The target is a cupin domain-containing protein from Actinomycetota: MPARNPAVLTDRERSADHSRGDPALERRRKQPTGKGPAEWFTGEVWIDPIIQGEPTAKLSIGAVHFSPGARTAWHSHEGGQTLYVTEGRGVVQSRGEDAVEIRPGDVTYTPDGEEHWHGATREHFMTHLSITEGPPHWGAHVANAQYQESHPR

The starting design is a 69-residue helical minibinder: YDEKVKKAAKLFFEFYKMKKEEDPGLTADQMLERYPEDWKIALRRFGKSSEEDKEEFKKVFKLLVKESE

Here is the predicted structure of the unmutated complex.
């Protein structure tokens, strides 16, 4: 309907839909929380998408919620990965290195291709922002014994 | 009870079960007192944070503990 094209929107509709390439402030409402798939996570992990990486968006950002004992598989990101811890207590470990405890306000950065895993400690929930520029490459799950060795109870 | 509050309480109840194995005398009140940030995190995970949500959470969590005894 050319005479009824999308450019003829109500003021409220026009304010809410800026996807047509014009630069404009965009407010996004909270997206539904999704469960982290068992293929890439052990234990209860839930993810709030914030910004999805697309050909037009340079960053992918999500909030990732770990229950005690939950963690990622080993993985890396082509553009690296930044974690910003907002709640709880977590652990991160690069392959071949000692595990590091992370707490609210801590930032970790793993460069392009650096294989690592992260998650909550056994004693606390943990939430972090995940900030990435490239796709993940997933490896093996972190077995319970390996997880326990990375930190005391 | 609100469904999201119930989900949060069930997650915290799983953590309680882990801790109960280590300390068989652990009560629901002690669990809430020992891990105040953690049960609030569980609740916020499902988008709940009001004082009413917190009170409902505690009630549901205590019921789960009683049912497990």
């Amino acid at each position: 309907m050319p005479a009824r094209n999308p450019a003829v929107l109500t003021d409220r509709e026009r304010s809410a839909d800026h996807s047509r390439g014009d630069p404009a402030l965009e407010r996004r409402r909270k997206q539904p929380t999704g469960k982290g798939p068992a293929e890439w996570f052990t234990g209860e992990v839930w993810i709030d998408p914030i910004i999805q990486g697309e050909p037009t968006a340079k960053l992918s950002i999500g909030a990732v919620h770990f229950s005690p004992g939950a963690r990622t598989a080993w993985h890396s990101h082509e553009g690296g990965q930044t974690l910003y811890v907002t709640e709880g207590r977590g652990v991160v470990q690069s392959r071949g290195e000692d595990a590091v405890e992370i707490r609210p306000g801590d930032v970790t950065y793993t460069p392009d291709g650096e294989e690592h895993w992260h998650g909550a400690t056994r004693e606390h929930f943990m939430t972090h922002l995940s900030i990435t520029e490239g796709p993940p490459h997933w490896g093996a799950h972190v077995a319970n014994a390996q997880y326990q060795e990375s930190h005391p109870r | 009870y609100d469904e999201k509050v119930k989900k949060a309480a069930k997650l915290f109840f799983e953590f309680y079960k882990m801790k109960k194995e280590e300390d068989p005398g652990l009560t629901a009140d002690q669990m809430l007192e020992r891990y105040p940030e953690d049960w609030k995190i569980a609740l916020r995970r499902f988008g709940k944070s009001s004082e009413e949500d917190k009170e409902e959470f505690k009630k549901v969590f205590k019921l789960l503990v009683k049912e497990s005894e």

The site spans strand residues of the target (Trp46, His65, Glu87 and Thr127) and nearby loops, including Thr33, Glu44, Ser67, Pro68 and the stretch from Arg122 to Phe125. It presents aromatic surfaces alongside acidic side chains, and the binder meets it mainly with helices 1 and 3. All structures and effects described here are computational predictions, and no binding has been measured.

## Mutant E14N

The E14N mutant is predicted to bind the target far better than the starting design. Binder Glu14, in helix 1, has no stable contact with the target, and Asn14 only grazes target Glu44. The gain may therefore come from removing a negative charge near that acidic residue. This mutant becomes the parent, the running best on which further mutations are made.

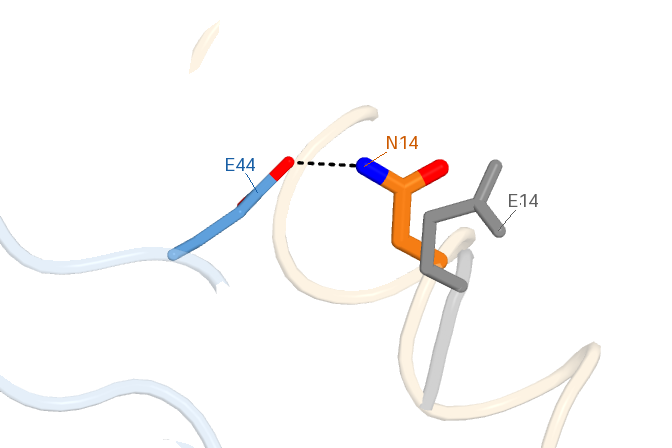
E14N near target Glu44, with the old side chain in gray, the new one in orange and the target in blue. These views use one predicted model apiece and draw its polar contacts as dashes; the discussion ignores those that don't recur across predictions.

## Mutant M18R/I41Y

With M18R and I41Y, predicted affinity falls sharply. In the parent, Met18 in helix 1 brushes target Pro68, while Ile41 in helix 3 rests against target Glu87 and Phe125. The mutant cannot be placed reliably on the target. Tyrosine may be too large for the space isoleucine fills, but this pair does not separate the two mutations. Neither is retained.

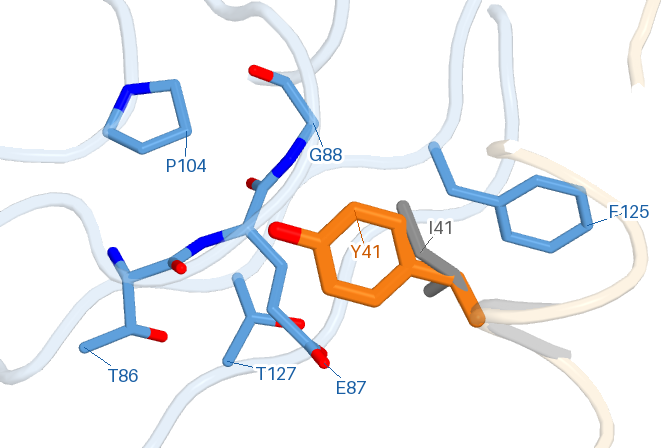
I41Y overlaid on the parent's pose, among target Glu87, Gly88, Phe125 and Thr127.

## Mutant L11A/K54Y

For L11A with K54Y, modelled binding gets better, and both pass into the parent. In helix 1, binder Leu11 touches target Glu44 and Phe125, whereas Ala11 keeps only Phe125. Binder position 54, in helix 4, has no lasting target contact as lysine or tyrosine. Elsewhere, binder Phe46 now lies against target Trp46. That aromatic contact may contribute, although neither mutation can be credited alone.

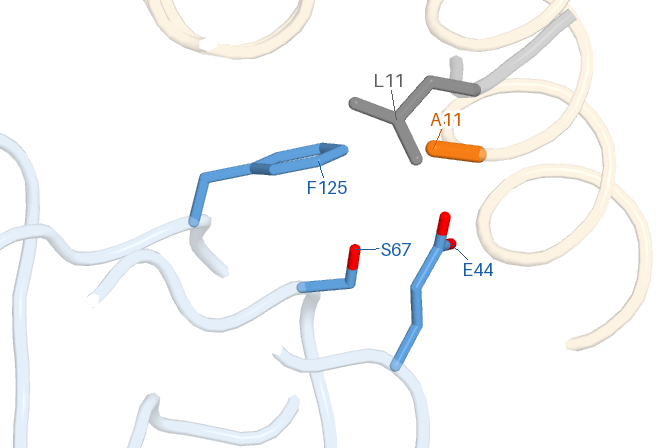
L11A beside target Glu44, Ser67 and Phe125.

## Mutant K19Y

The K19Y mutant is dropped, with far weaker predicted binding. Binder Lys19, in helix 1, forms a salt bridge with target Glu123. Tyrosine still touches and hydrogen-bonds to that glutamate, but offers no opposite charge, which probably accounts for much of the loss. Other contacts shift too: binder Tyr35 loses its hydrogen bond to Glu123, and binder Arg45 leaves target Trp46.

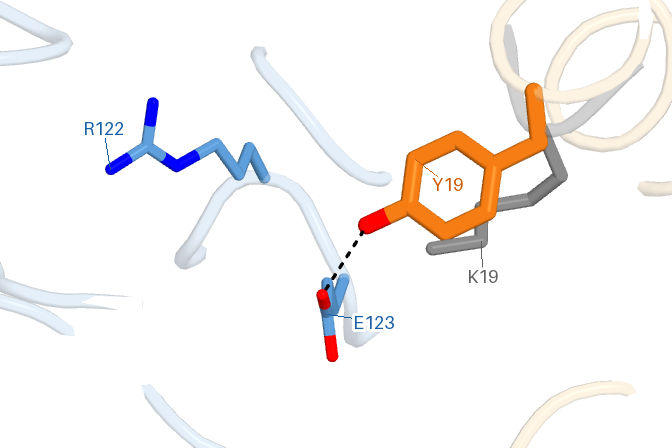
K19Y with target Arg122 and Glu123.

## Mutant D38Q

The D38Q mutant is expected to bind much worse and is discarded. Binder Asp38, in helix 3, sits against target His124 and Phe125, hydrogen-bonding to the histidine and to the phenylalanine backbone. With glutamine, no dependable binding arrangement emerges. A longer, neutral side chain plausibly cannot reproduce the bonds that a short carboxylate makes to this loop.

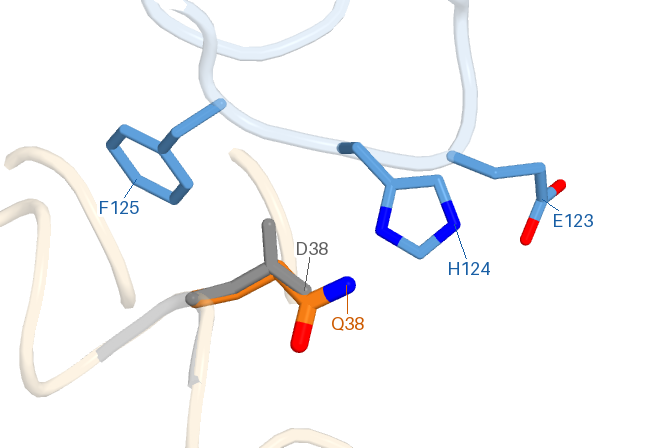
D38Q overlaid on the parent's pose, next to target Glu123, His124 and Phe125.

## Mutant F46M

With F46M, computed affinity falls steeply, so the parent stands. Binder Phe46, in helix 3, contacts the indole of target Trp46, while the methionine mutant has no well-defined placement. Methionine is hydrophobic but flexible, and the result suggests that this contact needs the flat, rigid surface of a ring.

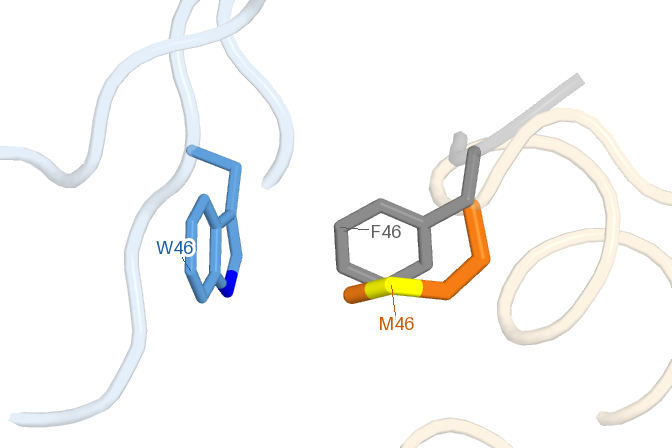
F46M beside target Trp46.

## Mutant R45P

In the case of R45P, predicted binding stays about where it was. In the current parent, Arg45 in helix 3 lies across target Trp46, His65 and Phe125, and hydrogen-bonds to target Ser67 and the Phe66 backbone. Proline keeps Trp46 and His65 and, like binder Phe46, gains a contact with target Thr33. Arginine's hydrogen bonds thus appear dispensable, and the new packing may offset proline's usual cost in a helix. The parent is unchanged.

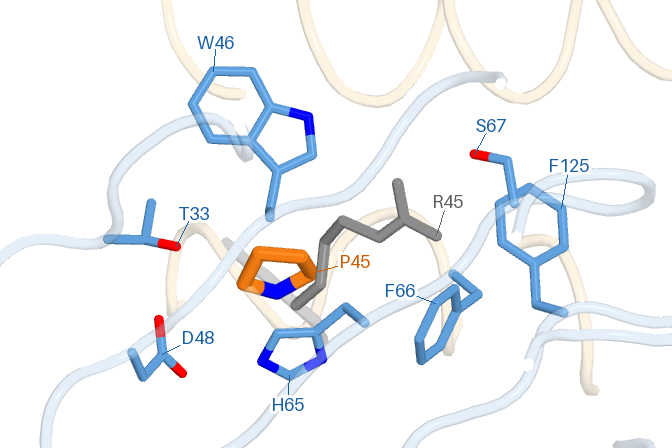
R45P among target Thr33, Trp46, His65, Phe66, Ser67 and Phe125.

## Mutant R45V

The R45V mutant is kept as the new parent, since it is predicted to bind better. Binder Val45 retains the contacts with target Trp46 and His65 and gives up arginine's others. Binder Asn14 also gains a hydrogen bond to target Glu44. A compact side chain may let the helices settle more favorably, without the cost of ordering a long arginine or accommodating a proline.

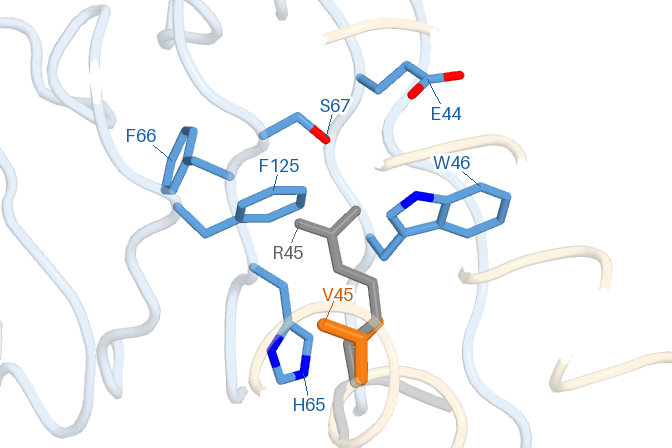
R45V with target Glu44, Trp46, His65, Phe66, Ser67 and Phe125.

## Mutant R44Y

The R44Y mutant is modelled as binding far worse and is set aside. Binder Arg44, in helix 3, makes a salt bridge with target Glu87, whereas tyrosine finds no consistent partner. Binder Ala11 also loses contact with target Phe125. As at binder position 19, a neutral aromatic residue seems a poor substitute for a positive charge facing a glutamate.

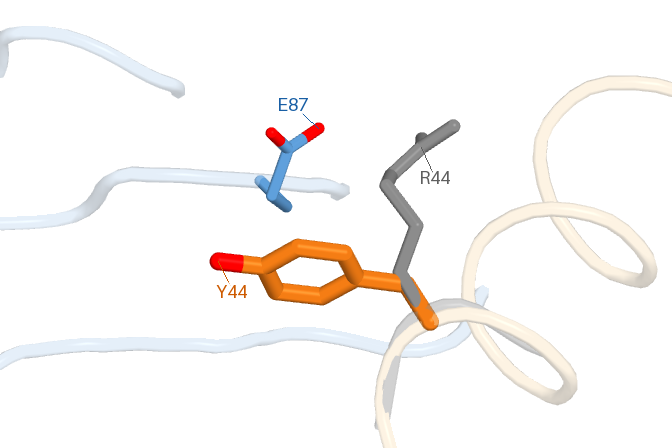
R44Y near target Glu87.

## Mutant A11L

With A11L, expected affinity is essentially unchanged, and alanine stays in the parent. The restored leucine reaches target Glu44 and Trp46 as well as Phe125, but the hydrogen bond from binder Asn14 to Glu44 disappears. These effects may cancel. The tie also hints that K54Y contributed to the earlier gain, although the background differs and no direct contact explains such a role.

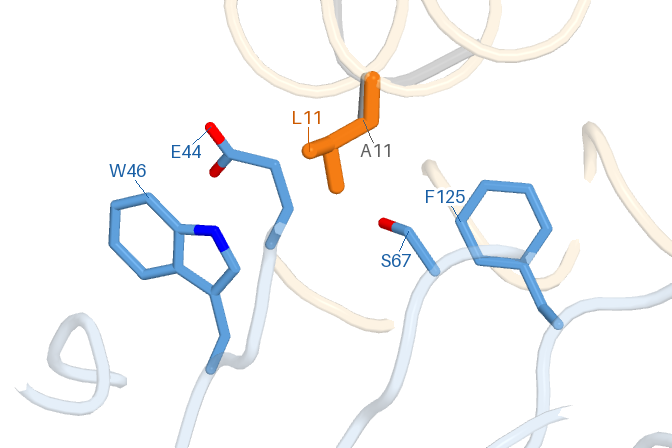
A11L among target Glu44, Trp46, Ser67 and Phe125.

## Mutant V45S

For V45S, computed binding holds roughly level. Serine gives up valine's contact with target Trp46 but stays against target His65 and hydrogen-bonds to it. Binder Phe12 and Arg44 gain packing against target Phe125 and Glu87, respectively. A small polar residue apparently serves as well here as a small hydrophobic one. The parent keeps valine.

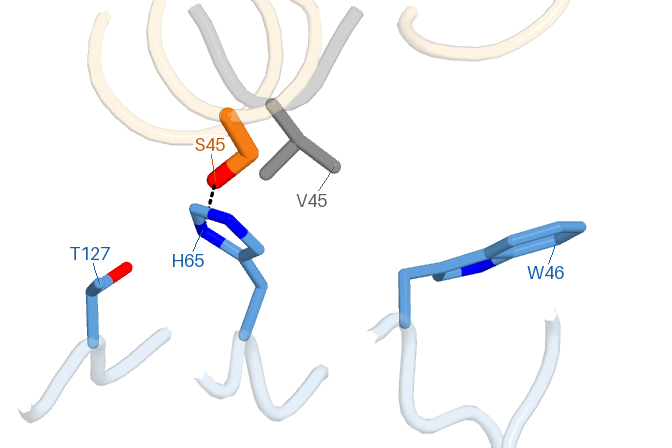
V45S beside target Trp46, His65 and Thr127.

## Mutant F12W/N14W

The F12W/N14W mutant is rejected, as its predicted binding is much weaker. In helix 1 of the parent, Phe12 lightly touches target Phe125, and Asn14 hydrogen-bonds to target Glu44. With two tryptophans, the binder's position on the target becomes uncertain. The added bulk may crowd the interface or disturb the binder's fold, and either mutation could be responsible.

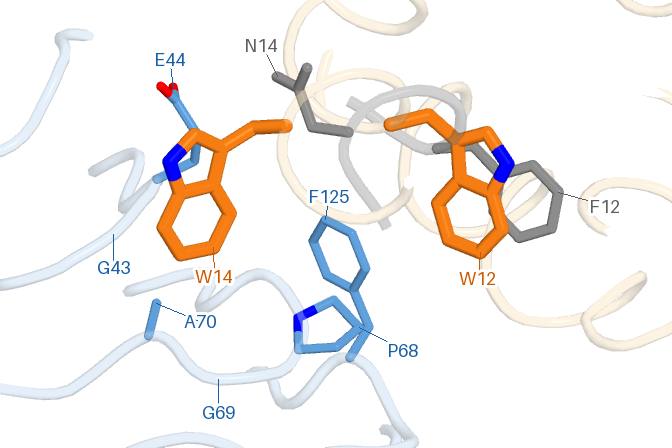
F12W and N14W near target Glu44, Pro68 and Phe125.

## Mutant Y35N

The Y35N mutant is predicted to bind about as well as the parent. Tyr35, in a binder loop, hydrogen-bonds to target Glu123, and the shorter asparagine makes no persistent target contact. This bond seems to add little, perhaps because binder Lys19 already pairs with the same glutamate. The mutation is not carried forward.

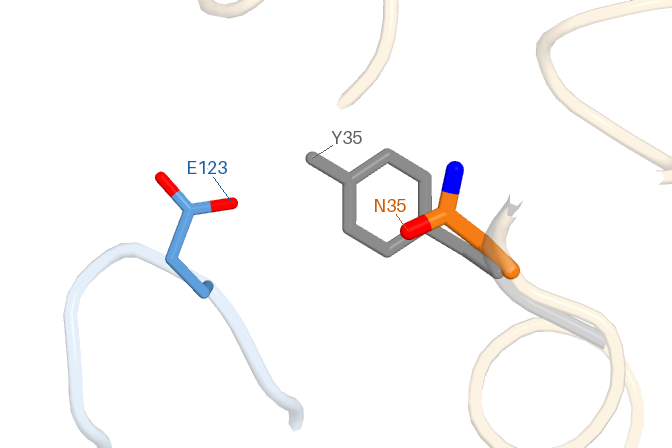
Y35N near target Glu123.

## Mutant F15H

With F15H, modelled affinity falls, and the parent is retained. Binder Phe15, in helix 1, rests on target Pro68 and Glu123. Histidine keeps only the proline contact, and binder Ala11 comes away from target Phe125. The smaller, more polar ring probably covers this patch less well.

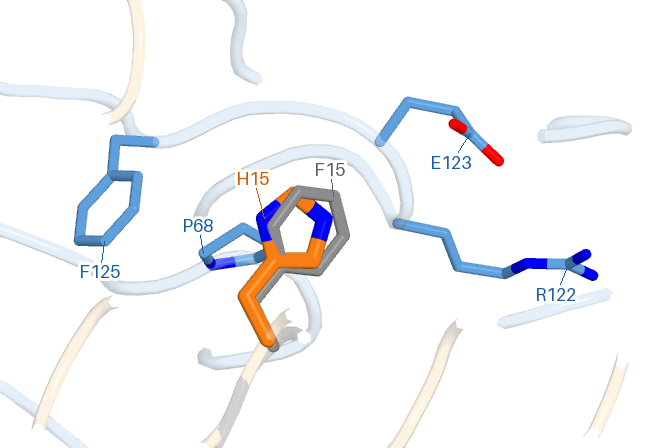
F15H among target Pro68, Arg122, Glu123 and Phe125.

## Mutant F15M

As for F15M, predicted binding gets much worse, so phenylalanine again stays. Methionine keeps target Pro68 but trades Glu123 for Phe125. Binder Asn14 and Tyr35 lose their hydrogen bonds to the target, and Tyr35 now leans on target His124. Given the milder loss with histidine, a ring at binder position 15 may help hold the surrounding interface in register.

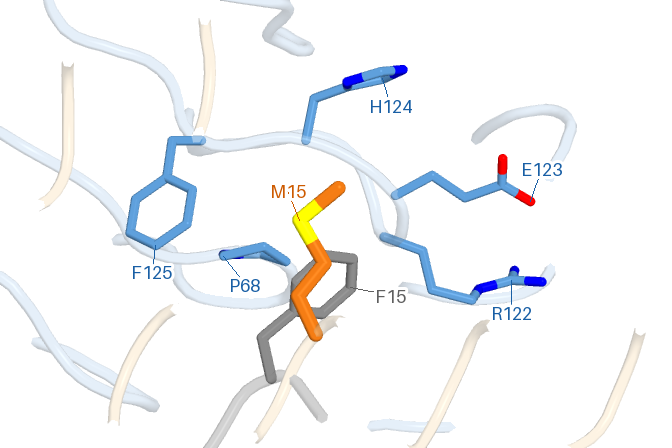
F15M with target Pro68 and the loop from Arg122 to Phe125.

## Mutant F46L

The F46L mutant is dropped, with a large loss of computed affinity. Binder Leu46 contacts target Thr33 instead of target Trp46. Like methionine, leucine supplies hydrophobic bulk without a ring, which supports the inference that this position depends on aromatic packing against the tryptophan.

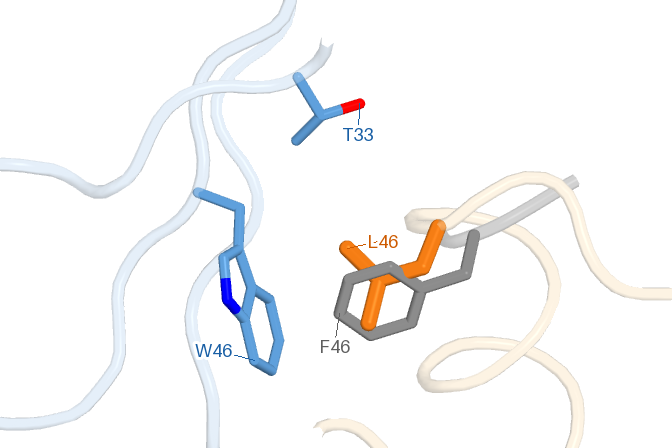
F46L beside target Thr33 and Trp46.

## Mutant F46N

The F46N mutant is expected to bind far worse and is not kept. Binder Asn46 loses the contact with target Trp46 and only skims target Thr33. Small and polar, asparagine offers little to cover an indole. Together, the replacements at this position point to the phenyl ring as the feature that matters.

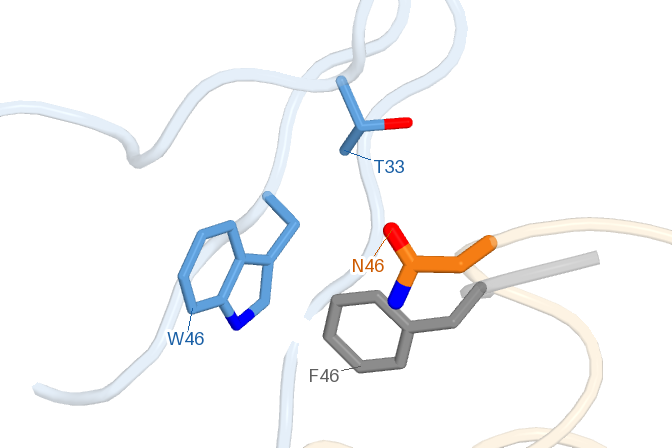
F46N beside target Thr33 and Trp46.

## Mutant N14E/V45R

With N14E and V45R, which restore two starting residues, predicted affinity falls. Binder Glu14 lacks asparagine's hydrogen bond to target Glu44. Binder Arg45 forms a salt bridge with that glutamate, hydrogen-bonds to target Ser67 and lies across target Trp46, His65 and Phe125, while binder Phe12 gains packing against Phe125. These extra contacts evidently do not compensate. The direction agrees with the earlier single mutations, though the share of each is unresolved here. The parent stands.

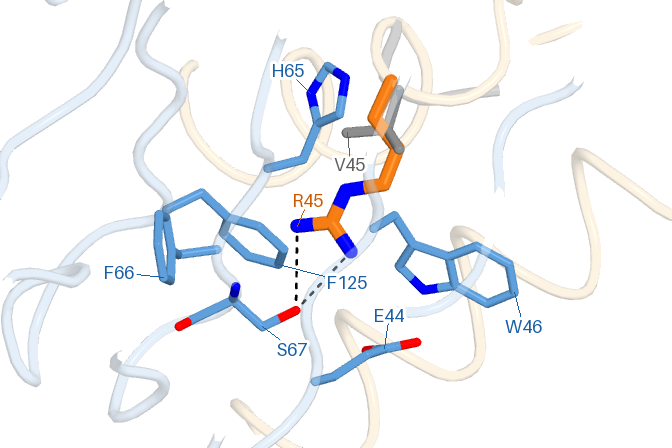
V45R among target Glu44, Trp46, His65, Ser67 and Phe125.

## Mutant I41Y

For I41Y alone, modelled binding gets far worse, and the mutation is discarded. Binder Ile41 fits against target Glu87 and Phe125, whereas the tyrosine mutant yields no reliable complex. I41Y is therefore enough to cause a large predicted loss without M18R, plausibly because its long, rigid ring does not fit this space.

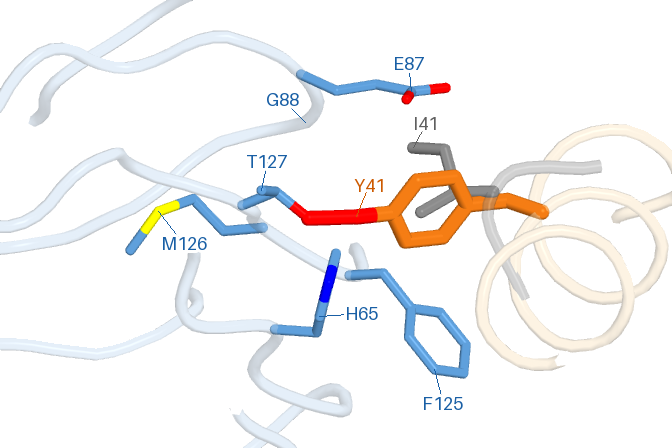
I41Y among target His65, Glu87, Phe125 and Thr127.

## Best design and target preferences

The best design carries L11A, E14N, R45V and K54Y, and is predicted to bind far better than the starting design: YDEKVKKAAKAFFNFYKMKKEEDPGLTADQMLERYPEDWKIALRVFGKSSEEDYEEFKKVFKLLVKESE

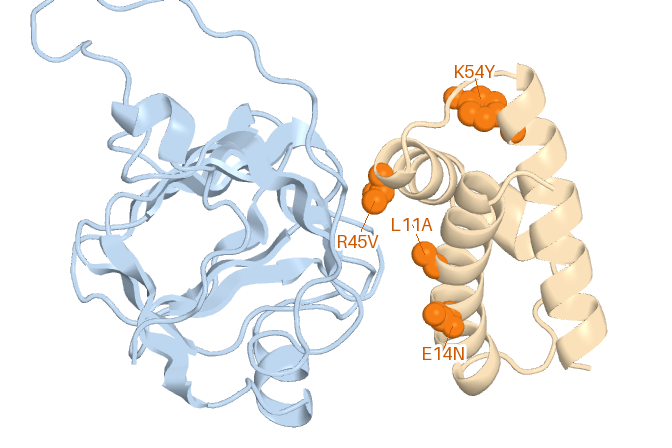
The final complex, with the target in pale blue, the binder in pale orange and side chains that differ from the start as orange spheres.

The predictions favor a binder that answers the target's acidic residues. Binder Lys19 and Arg44 supply positive charges for target Glu123 and Glu87, and neutral Asn14 is preferred to glutamate near target Glu44. An acid is nevertheless favored at binder position 38, where a short aspartate hydrogen-bonds to target His124 and the Phe125 backbone.

The favored packing places binder Phe15 on target Pro68 and Glu123, binder Phe46 on target Trp46, and binder Ile41 against target Glu87 and Phe125. Binder position 45 does best with a small residue, valine or serine, beside target His65. Binder positions 11 and 35 tolerate the alternatives tried.

The predictions argue against replacing either salt bridge with tyrosine, exchanging binder Asp38 for glutamine, giving up the phenyl rings at positions 15 and 46, or adding aromatic bulk at position 41 or at positions 12 and 14 together.